# A nanobody against a Caulobacter recombinase domain

A leucine on one of the target's helices sat in the middle of this binding site, with glutamates nearby and a strand running alongside. The target was a resolvase/invertase-type recombinase catalytic domain-containing protein from Caulobacter, and the binder was a 121-residue nanobody. All structures, and all gains, losses and ties, were computed rather than measured.

Target sequence: MKRVGYYRVPPAPGIFFSPAQEERLLLLGCEQVFSDRCLASGVVRPGLERALAALEPGGVLAAPSLHALGGDLVAVMDVVLKLRARDLHLLVQQPEIDTQADPGFFETCRALTAFNGERAMIRRAEAAMVARGVRGAGLKGLKGGVAPIEDEDD

Starting nanobody: EVQLLESGGGLVQPGGSLRLSCAASGFTFSSYAMSWVRQAPGKGPEWVSGILSDGSKTYYADSVKGRFTISRDNSKNTLYLQMNSLRAEDTAVYYCARYKRIDPDYSAMYRGQGTLVTVSS

This is the structural model for those sequences.
């Protein structure tokens, strides 16, 4: 069973990898370790793509923390669901998560992703209602109505 | 130059014991976590055990827990694997390993030439 490690490096001058995080991944039995440096703006994560490309079905992506998988819940769950779609498993040290031992974690993440998508739809519908409701009141002339938060986080 | 030299392998009967050694040179041994990896004939590599750089924590594959003990002596730049209650399925070439940086985003296990352990029933 192949294990591939992945972690993220804080964006600091002269820091290109983390010996402490690689030590953790060695102790999880990872044969290869990939990483990405955290960048200031929207991020292509070539280290994560390389880690996933190194895995075959039944393989394990290992990380020292959930934060390594993404900077917010949506990003983390996107990675988790990608792993499931490719018949891959997840091993996280902190908190302890092992999808080989507990495959139900995938279904929990699917349910939470669906909930978050429904919430985003409701927010857009509410924003559209507010924009229609205030259209005649002149707020549009003051630079528009309320936009959903996720539309501003490109 | 980074060098890892494994020794102590040989032929042993089932239930027997062996102690493997790995002499390290060419790097600051006490700064690196180390592991043992084995490769049985016709199979891919299998991680066996790992140890923190200061020796404070040890970890084992389920297949060897309770039978194998990893240790290190940082004053002698040496890694050890004590193997007890050996079984036929433990027959493999055993390598000591550390991570080696291949490029800024990628490390791979770097291992020595290995030492053969044969458990013959």
């Amino acid at each position: 069973m192949k294990r591939v490690g992945y972690y993220r490096v804080p964006p600091a001058p002269g820091i290109f990898f983390s010996p402490a995080q690689e030590e953790r991944l060695l102790l999880l039995g990872c044969e290869q370790v990939f990483s990405d440096r955290c960048l200031a703006s929207g991020v292509v994560r070539p280290g994560l793509e390389r880690a996933l490309a190194a895995l075959e079905p039944g393989g394990v992506l290992a990380a020292p923390s959930l934060h390594a998988l993404g900077g917010d819940l949506v990003a983390v769950m996107d990675v988790v669901l990608k792993l499931r779609a490719r018949d891959l498993h997840l091993l996280v040290q902190q908190p302890e998560i092992d999808t080989q031992a507990d495959p139900g974690f995938f279904e929990t993440c699917r349910a939470l992703t669906a909930f978050n998508g429904e919430r985003a739809m409701i927010r857009r519908a509410e924003a559209a209602m507010v924009a229609r409701g205030v259209r005649g009141a002149g707020l549009k002339g003051l630079k528009g109505g309320v936009a959903p938060i996720e539309d501003e986080d490109d | 130059e980074v060098q890892l030299l494994e020794s102590g392998g040989g032929l042993v009967q089932p239930g027997g014991s062996l102690r493997l050694s790995c002499a390290a040179s060419g790097f600051t041994f006490s700064s690196y976590a180390m592991s043992w990896v084995r490769q049985a004939p016709g199979k891919g590599p299998e991680w066996v055990s790992g140890i923190l750089s200061d020796g404070s924590k040890t970890y084992y594959a389920d297949s060897v827990k309770g039978r194998f003990t990893i240790s290190r002596d940082n004053s002698k730049n040496t890694l050890y694997l004590q193997m007890n209650s050996l079984r036929a399925e433990d027959t493999a070439v055993y390598y000591c390993a550390r991570y080696k940086r291949i490029d800024p985003d990628y490390s791979a296990m770097y291992r020595g030439q290995g030492t053969l352990v044969t458990v013959s029933s």

Numbering ran sequentially along each chain, not by an antibody scheme. Each mutant was made from the best design so far, the working design, and compared with it.

## The helix face and CDR3

Following the edit of binder Ser35 to Ile, the nanobody was predicted to bind far more weakly. Serine had rested against the central leucine, target Leu26, and the mutant could not be placed reliably. A larger, branched side chain probably lacked room there.

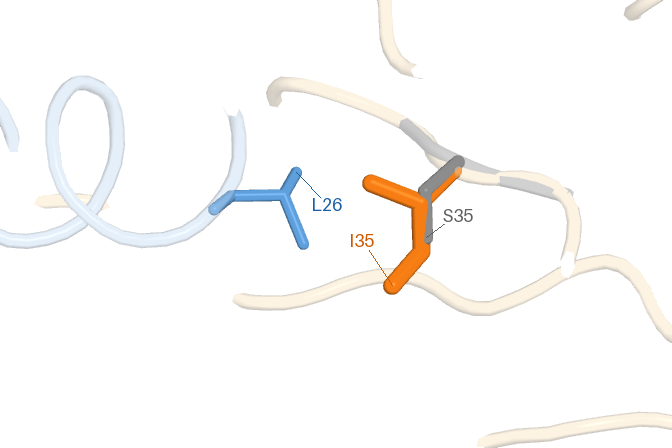
Binder Ser35 to Ile, laid onto the earlier pose, with the old side chain gray, the new one orange and target Leu26 blue. Here and below, any dashes link polar atoms that lie close in one sampled model; some don't hold up in repeat predictions, and the text doesn't count them.

The Tyr106 to His mutant was a keeper, with better predicted binding, and became the working design. Histidine retained tyrosine's hydrogen bond to target Gln32 and its packing against Phe34, and added a hydrogen bond to Arg50. Binder Pro104 also met target Phe16. The smaller polar ring may have fitted this mixed surface better.

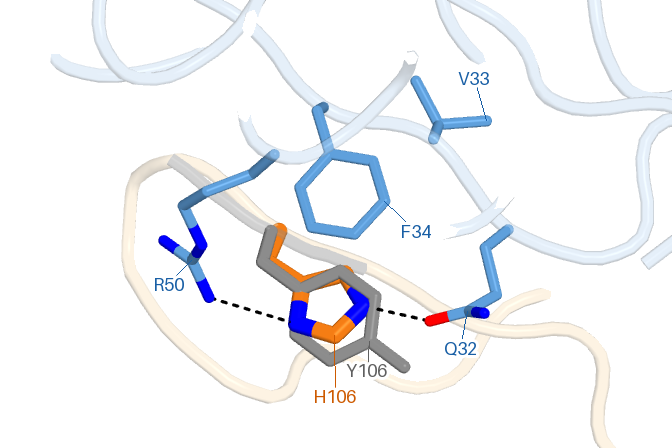
Tyr106 to His, with target Gln32, Phe34 and Arg50.

For predicted binding, Arg101 to Phe was severely detrimental. Arginine had lain against target Phe17 and formed a salt bridge with Glu22, which phenylalanine could not supply. No dependable pose emerged.

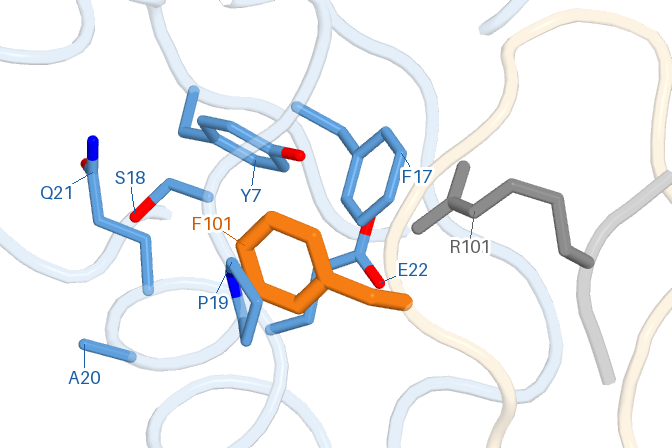
Arg101 to Phe, laid onto the earlier pose near target Tyr7, Phe17 and Glu22.

In the Tyr99 to Gly mutant, modelled recognition was far poorer, and the pose was again uncertain. Tyrosine had nestled among target Glu22, Leu25, Leu26 and Val33 while hydrogen bonding to nearby backbone. Removing the ring presumably hollowed out the interface.

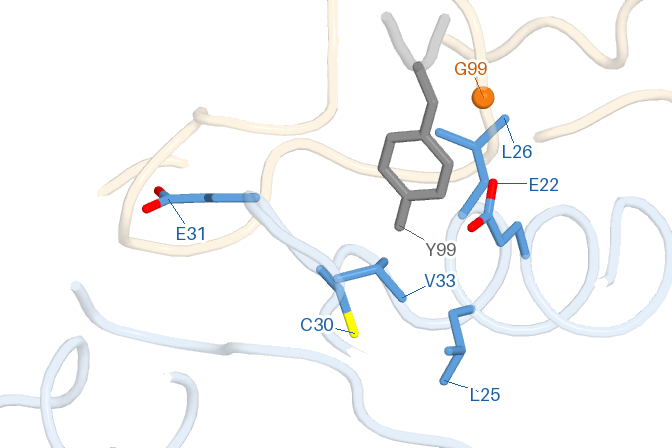
Tyr99 to Gly, laid onto the earlier pose among target Glu22, Leu25, Leu26 and Val33.

## The strand edge and surrounding binder loops

Asp105 to His left the nanobody about equally good in the predictions, and was not kept. The backbone pairing with target Ser35 survived. Hydrogen bonds to target Asp36 and the Ser35 backbone, plus contact with Pro46, replaced the salt bridge to Arg50. Binder His106 gained packing against target Gln32 while binder Pro104 left target Phe16, so gains and losses may have cancelled.

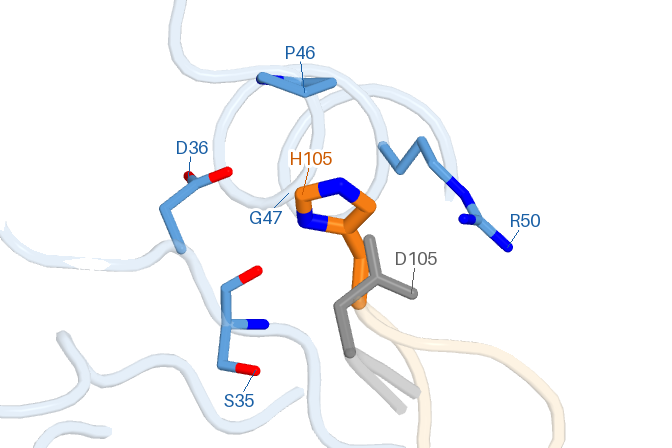
Asp105 to His, with target Ser35, Asp36, Pro46 and Arg50.

Following Gly55 to Ser, predicted binding was about as strong as before. Neither residue made lasting contact with the target from this CDR2 position, and glycine stayed.

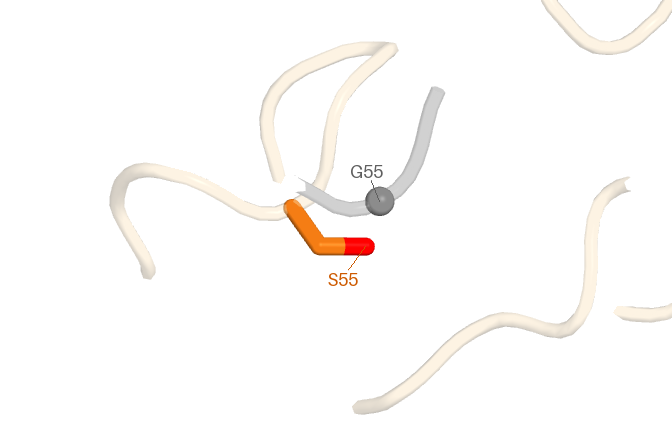
Gly55 to Ser, with no target residue close enough to draw.

The His106 to Gln mutant was dropped, with far worse computed binding. Glutamine kept the same contacts with target Gln32, Phe34 and Arg50, so these did not explain the fall. Binder Pro104 lost target Phe16, however, and binder Asp105 came near the like-charged target Asp36, suggesting an unfavorable loop shift.

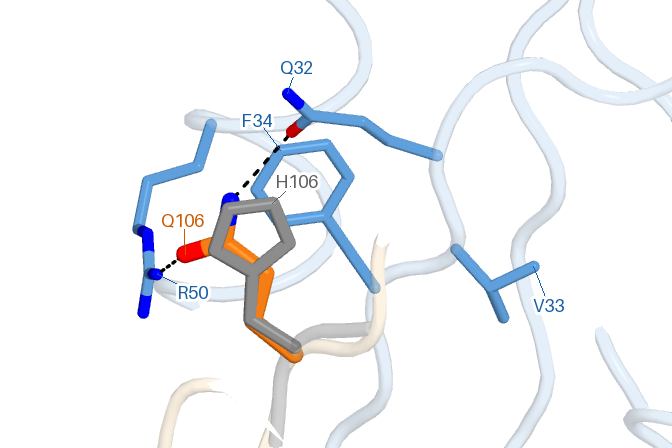
His106 to Gln, with target Gln32, Phe34 and Arg50.

As far as predicted binding went, Asp105 to Asn together with Ala108 to Arg was beneficial, and both entered the working design. Asparagine gave up the salt bridge to target Arg50, kept the pairing with target Ser35 and added a hydrogen bond to that backbone. Arginine leaned on target Gln32, which alanine had only grazed. Neither edit was tested alone, so the credit could not be divided.

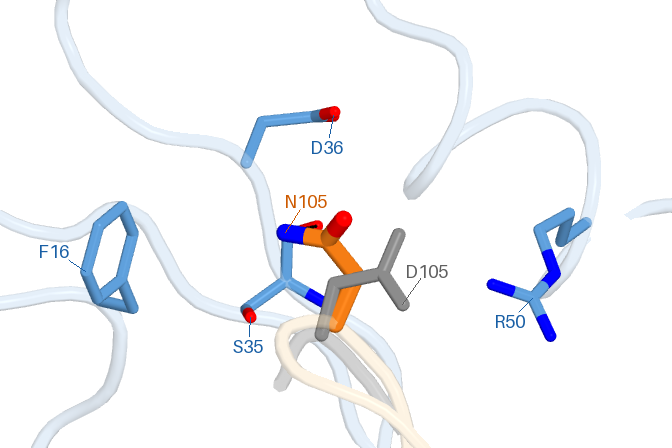
Asp105 to Asn, with target Phe16, Ser35, Asp36 and Arg50.

## Along the helix, from Glu22 to Leu27

In the Arg101 to Trp mutant, predicted recognition was far poorer. Tryptophan lost the contacts with target Phe17 and Glu22 and held no others steadily. Together with the phenylalanine result, this suggested that aromatic bulk could not replace a flexible, positive side chain.

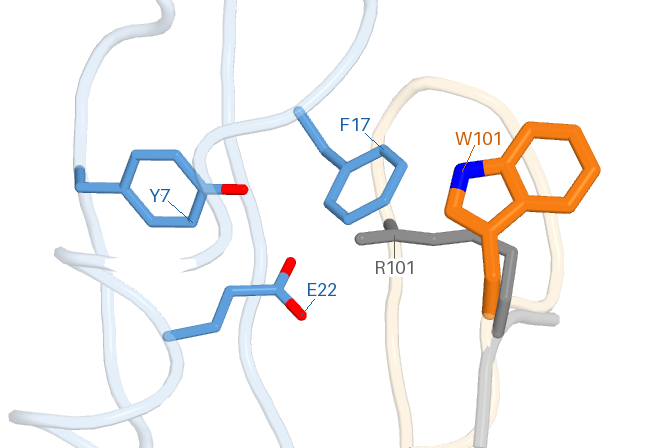
Arg101 to Trp, with target Tyr7, Phe17 and Glu22.

Leu52 to Arg left the nanobody a stronger predicted binder and was carried forward. Leucine had pressed against target Glu23 and Leu27, whereas arginine only brushed them, so direct contacts did not explain the gain. Longer-range attraction to the helix's glutamates was one possibility.

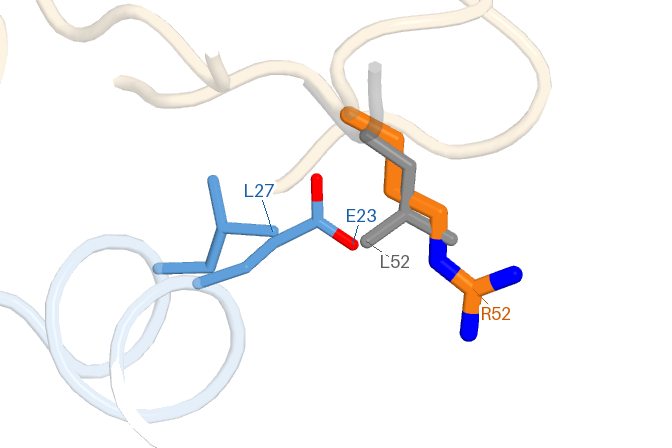
Leu52 to Arg, with target Glu23 and Leu27.

Following Tyr99 to Phe, modelled binding was roughly unchanged, and tyrosine stayed. Phenylalanine filled the same pocket and also touched target Gln32, but the hydrogen bonds to the Leu26 and Cys30 backbone vanished, and binder Met109 left target Leu26. The ring apparently mattered more than its hydroxyl.

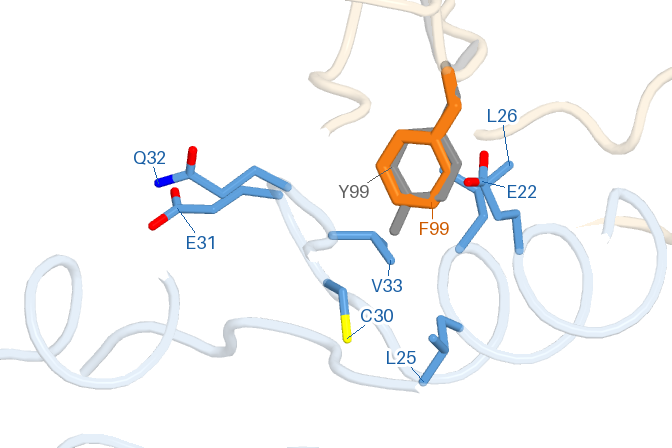
Tyr99 to Phe, with target Glu22, Leu25, Leu26, Cys30 and Val33.

The mutant combining Ser107 to Tyr with Met109 to Leu was dropped, with far worse predicted binding. Backbone pairing with target Val33 and Glu31 persisted, but tyrosine traded serine's hydrogen bond to Glu22 for packing, and leucine did not reach Leu26. Binder Ser35 and Trp47 also lost contacts with target Leu26, as did the backbone of binder Ser53 with target Glu23. Either edit could have unseated the nanobody from the helix.

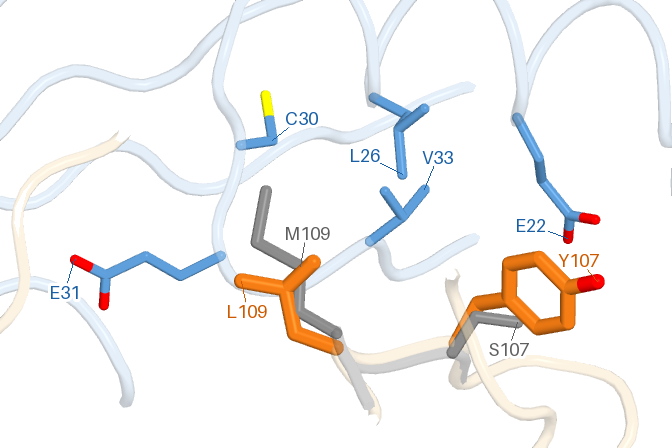
Ser107 to Tyr and Met109 to Leu, with target Glu22, Leu26, Glu31 and Val33.

## CDR2 and the contacts at Gln32

For computed binding, Arg52 to Trp with Arg108 to Ala was detrimental. Tryptophan restored packing against target Glu23 and Leu27, while alanine surrendered arginine's hydrogen bond and packing at Gln32, against which binder His106 now settled. Losing positive charge near an acidic surface may have hurt, though neither edit could be blamed alone.

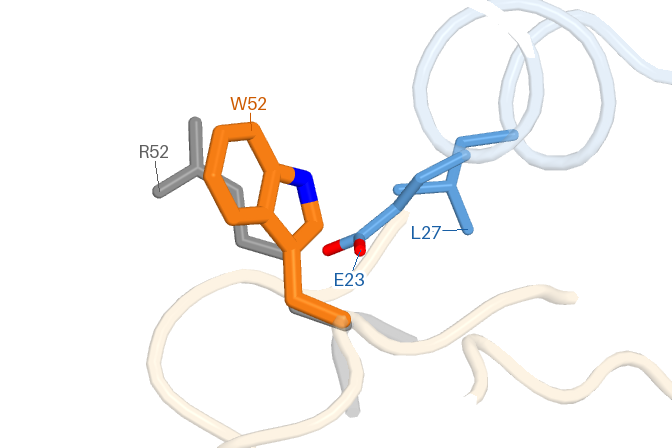
Arg52 to Trp, with target Glu23 and Leu27.

In the Tyr59 to Phe mutant, predicted recognition was essentially intact. Both rings lay against target Leu27, so the hydroxyl seemed dispensable. The working design kept tyrosine.

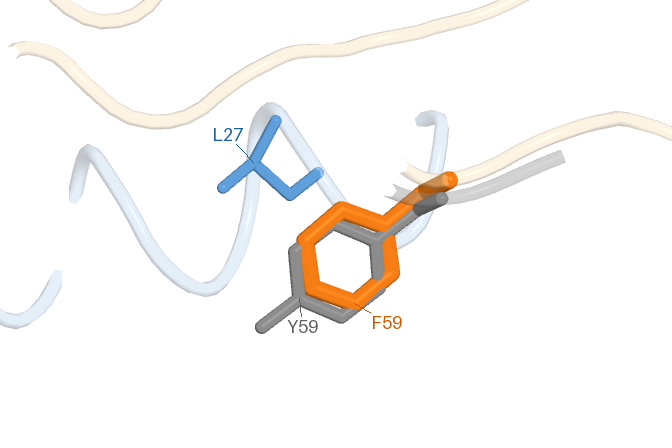
Tyr59 to Phe, with target Leu27.

Ser53 to Thr with His106 to Gly left a weaker predicted binder. Threonine lost serine's hydrogen bonds to target Glu23, and glycine lost histidine's bonds to Gln32 and Arg50 and most contact with Phe34. Binder Arg108 also stopped hydrogen bonding to target Gln32. Either site, or both, could have caused the decline.

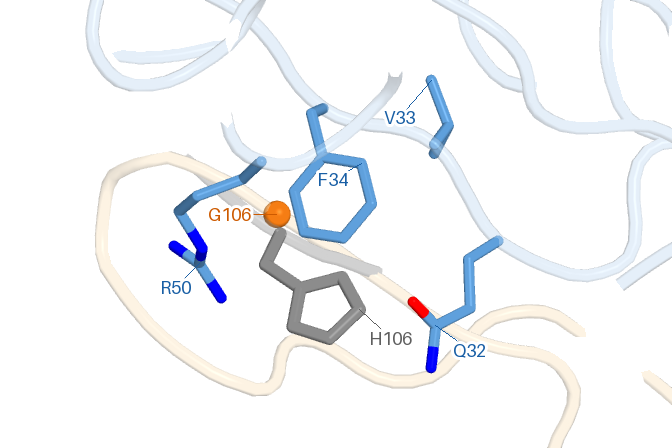
His106 to Gly, with target Gln32, Phe34 and Arg50.

## CDR1 and the surroundings of Leu26

Following Met34 to Trp, the nanobody was expected to bind about as strongly as before, and the edit was not kept. Both residues only skimmed target Leu26 and Leu27, consistent with a position that usually points into the nanobody's core. A new backbone hydrogen bond between binder Pro45 and target Met1 brought no evident benefit.

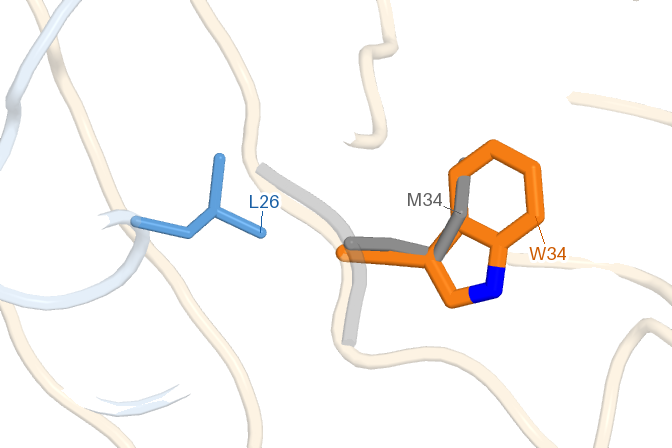
Met34 to Trp, with target Leu26.

The mutant pairing binder Ser35 to Ala with Tyr99 to Phe showed no clear predicted gain or loss, and was set aside. Alanine still touched target Leu26, supporting the idea that small size counted there. Phenylalanine filled its pocket without tyrosine's hydrogen bonds, and binder His106 lost its bond to target Arg50.

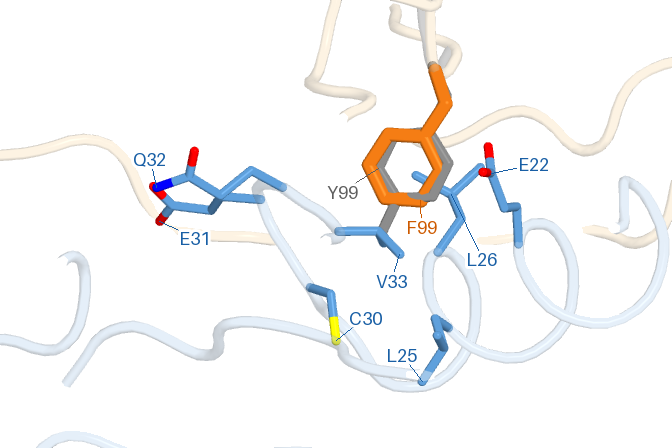
Tyr99 to Phe, with target Glu22, Leu26, Cys30, Glu31, Gln32 and Val33.

As far as modelled binding went, Ala33 to Lys with Met109 to Arg was severely detrimental. Lysine turned alanine's packing against target Glu23 into a salt bridge, and arginine bridged to Glu31 and bonded to the Gly29 and Cys30 backbone. Yet target Leu26 lost contacts with binder positions 35, 47 and 109, and binder Ser53 lost its backbone bond to target Glu23. The new charge pairs apparently could not repay a poorer fit around the leucine.

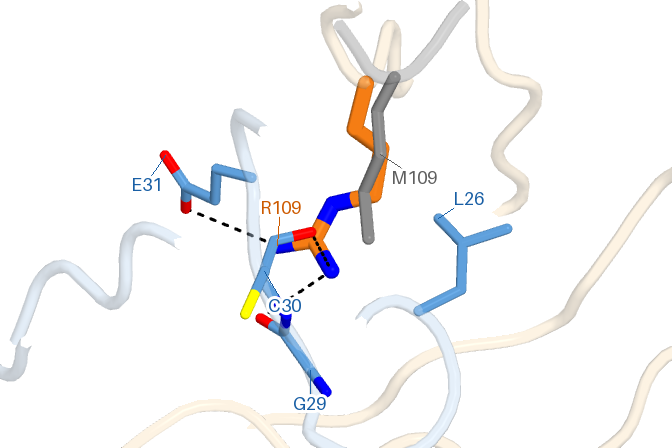
Met109 to Arg, with target Leu26, Gly29, Cys30 and Glu31.

## The whole interface

The best design carried Leu52 to Arg, Asp105 to Asn, Tyr106 to His and Ala108 to Arg. It was predicted to bind far better than the start, with a confidently modelled interface.

Final nanobody: EVQLLESGGGLVQPGGSLRLSCAASGFTFSSYAMSWVRQAPGKGPEWVSGIRSDGSKTYYADSVKGRFTISRDNSKNTLYLQMNSLRAEDTAVYYCARYKRIDPNHSRMYRGQGTLVTVSS

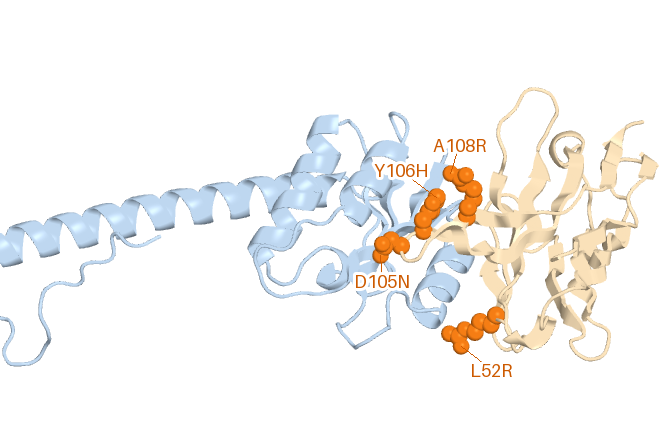
The final complex, with the target pale blue, the binder pale orange and side chains that differ from the start as orange spheres.

On the helix, the predictions favored a snug fit around target Leu26: an aromatic ring at binder position 99, serine or alanine at 35, and Trp47 and Met109 alongside. Tyrosine or phenylalanine at 59 served to cover target Leu27. Binder Arg101 and Ser107 engaged target Glu22, binder Ser53 bonded to target Glu23, and arginine was preferred to leucine at 52.

Along the strand, binder positions 105, 107 and 109 paired with the target backbone, while binder Asp103 bridged to target Arg50. The predictions favored histidine at 106, and asparagine at 105 together with arginine at 108. They disfavored isoleucine at 35, glycine at 99, aromatics at 101, glutamine at 106, and combinations that loosened the hold on target Leu26, even when these added salt bridges.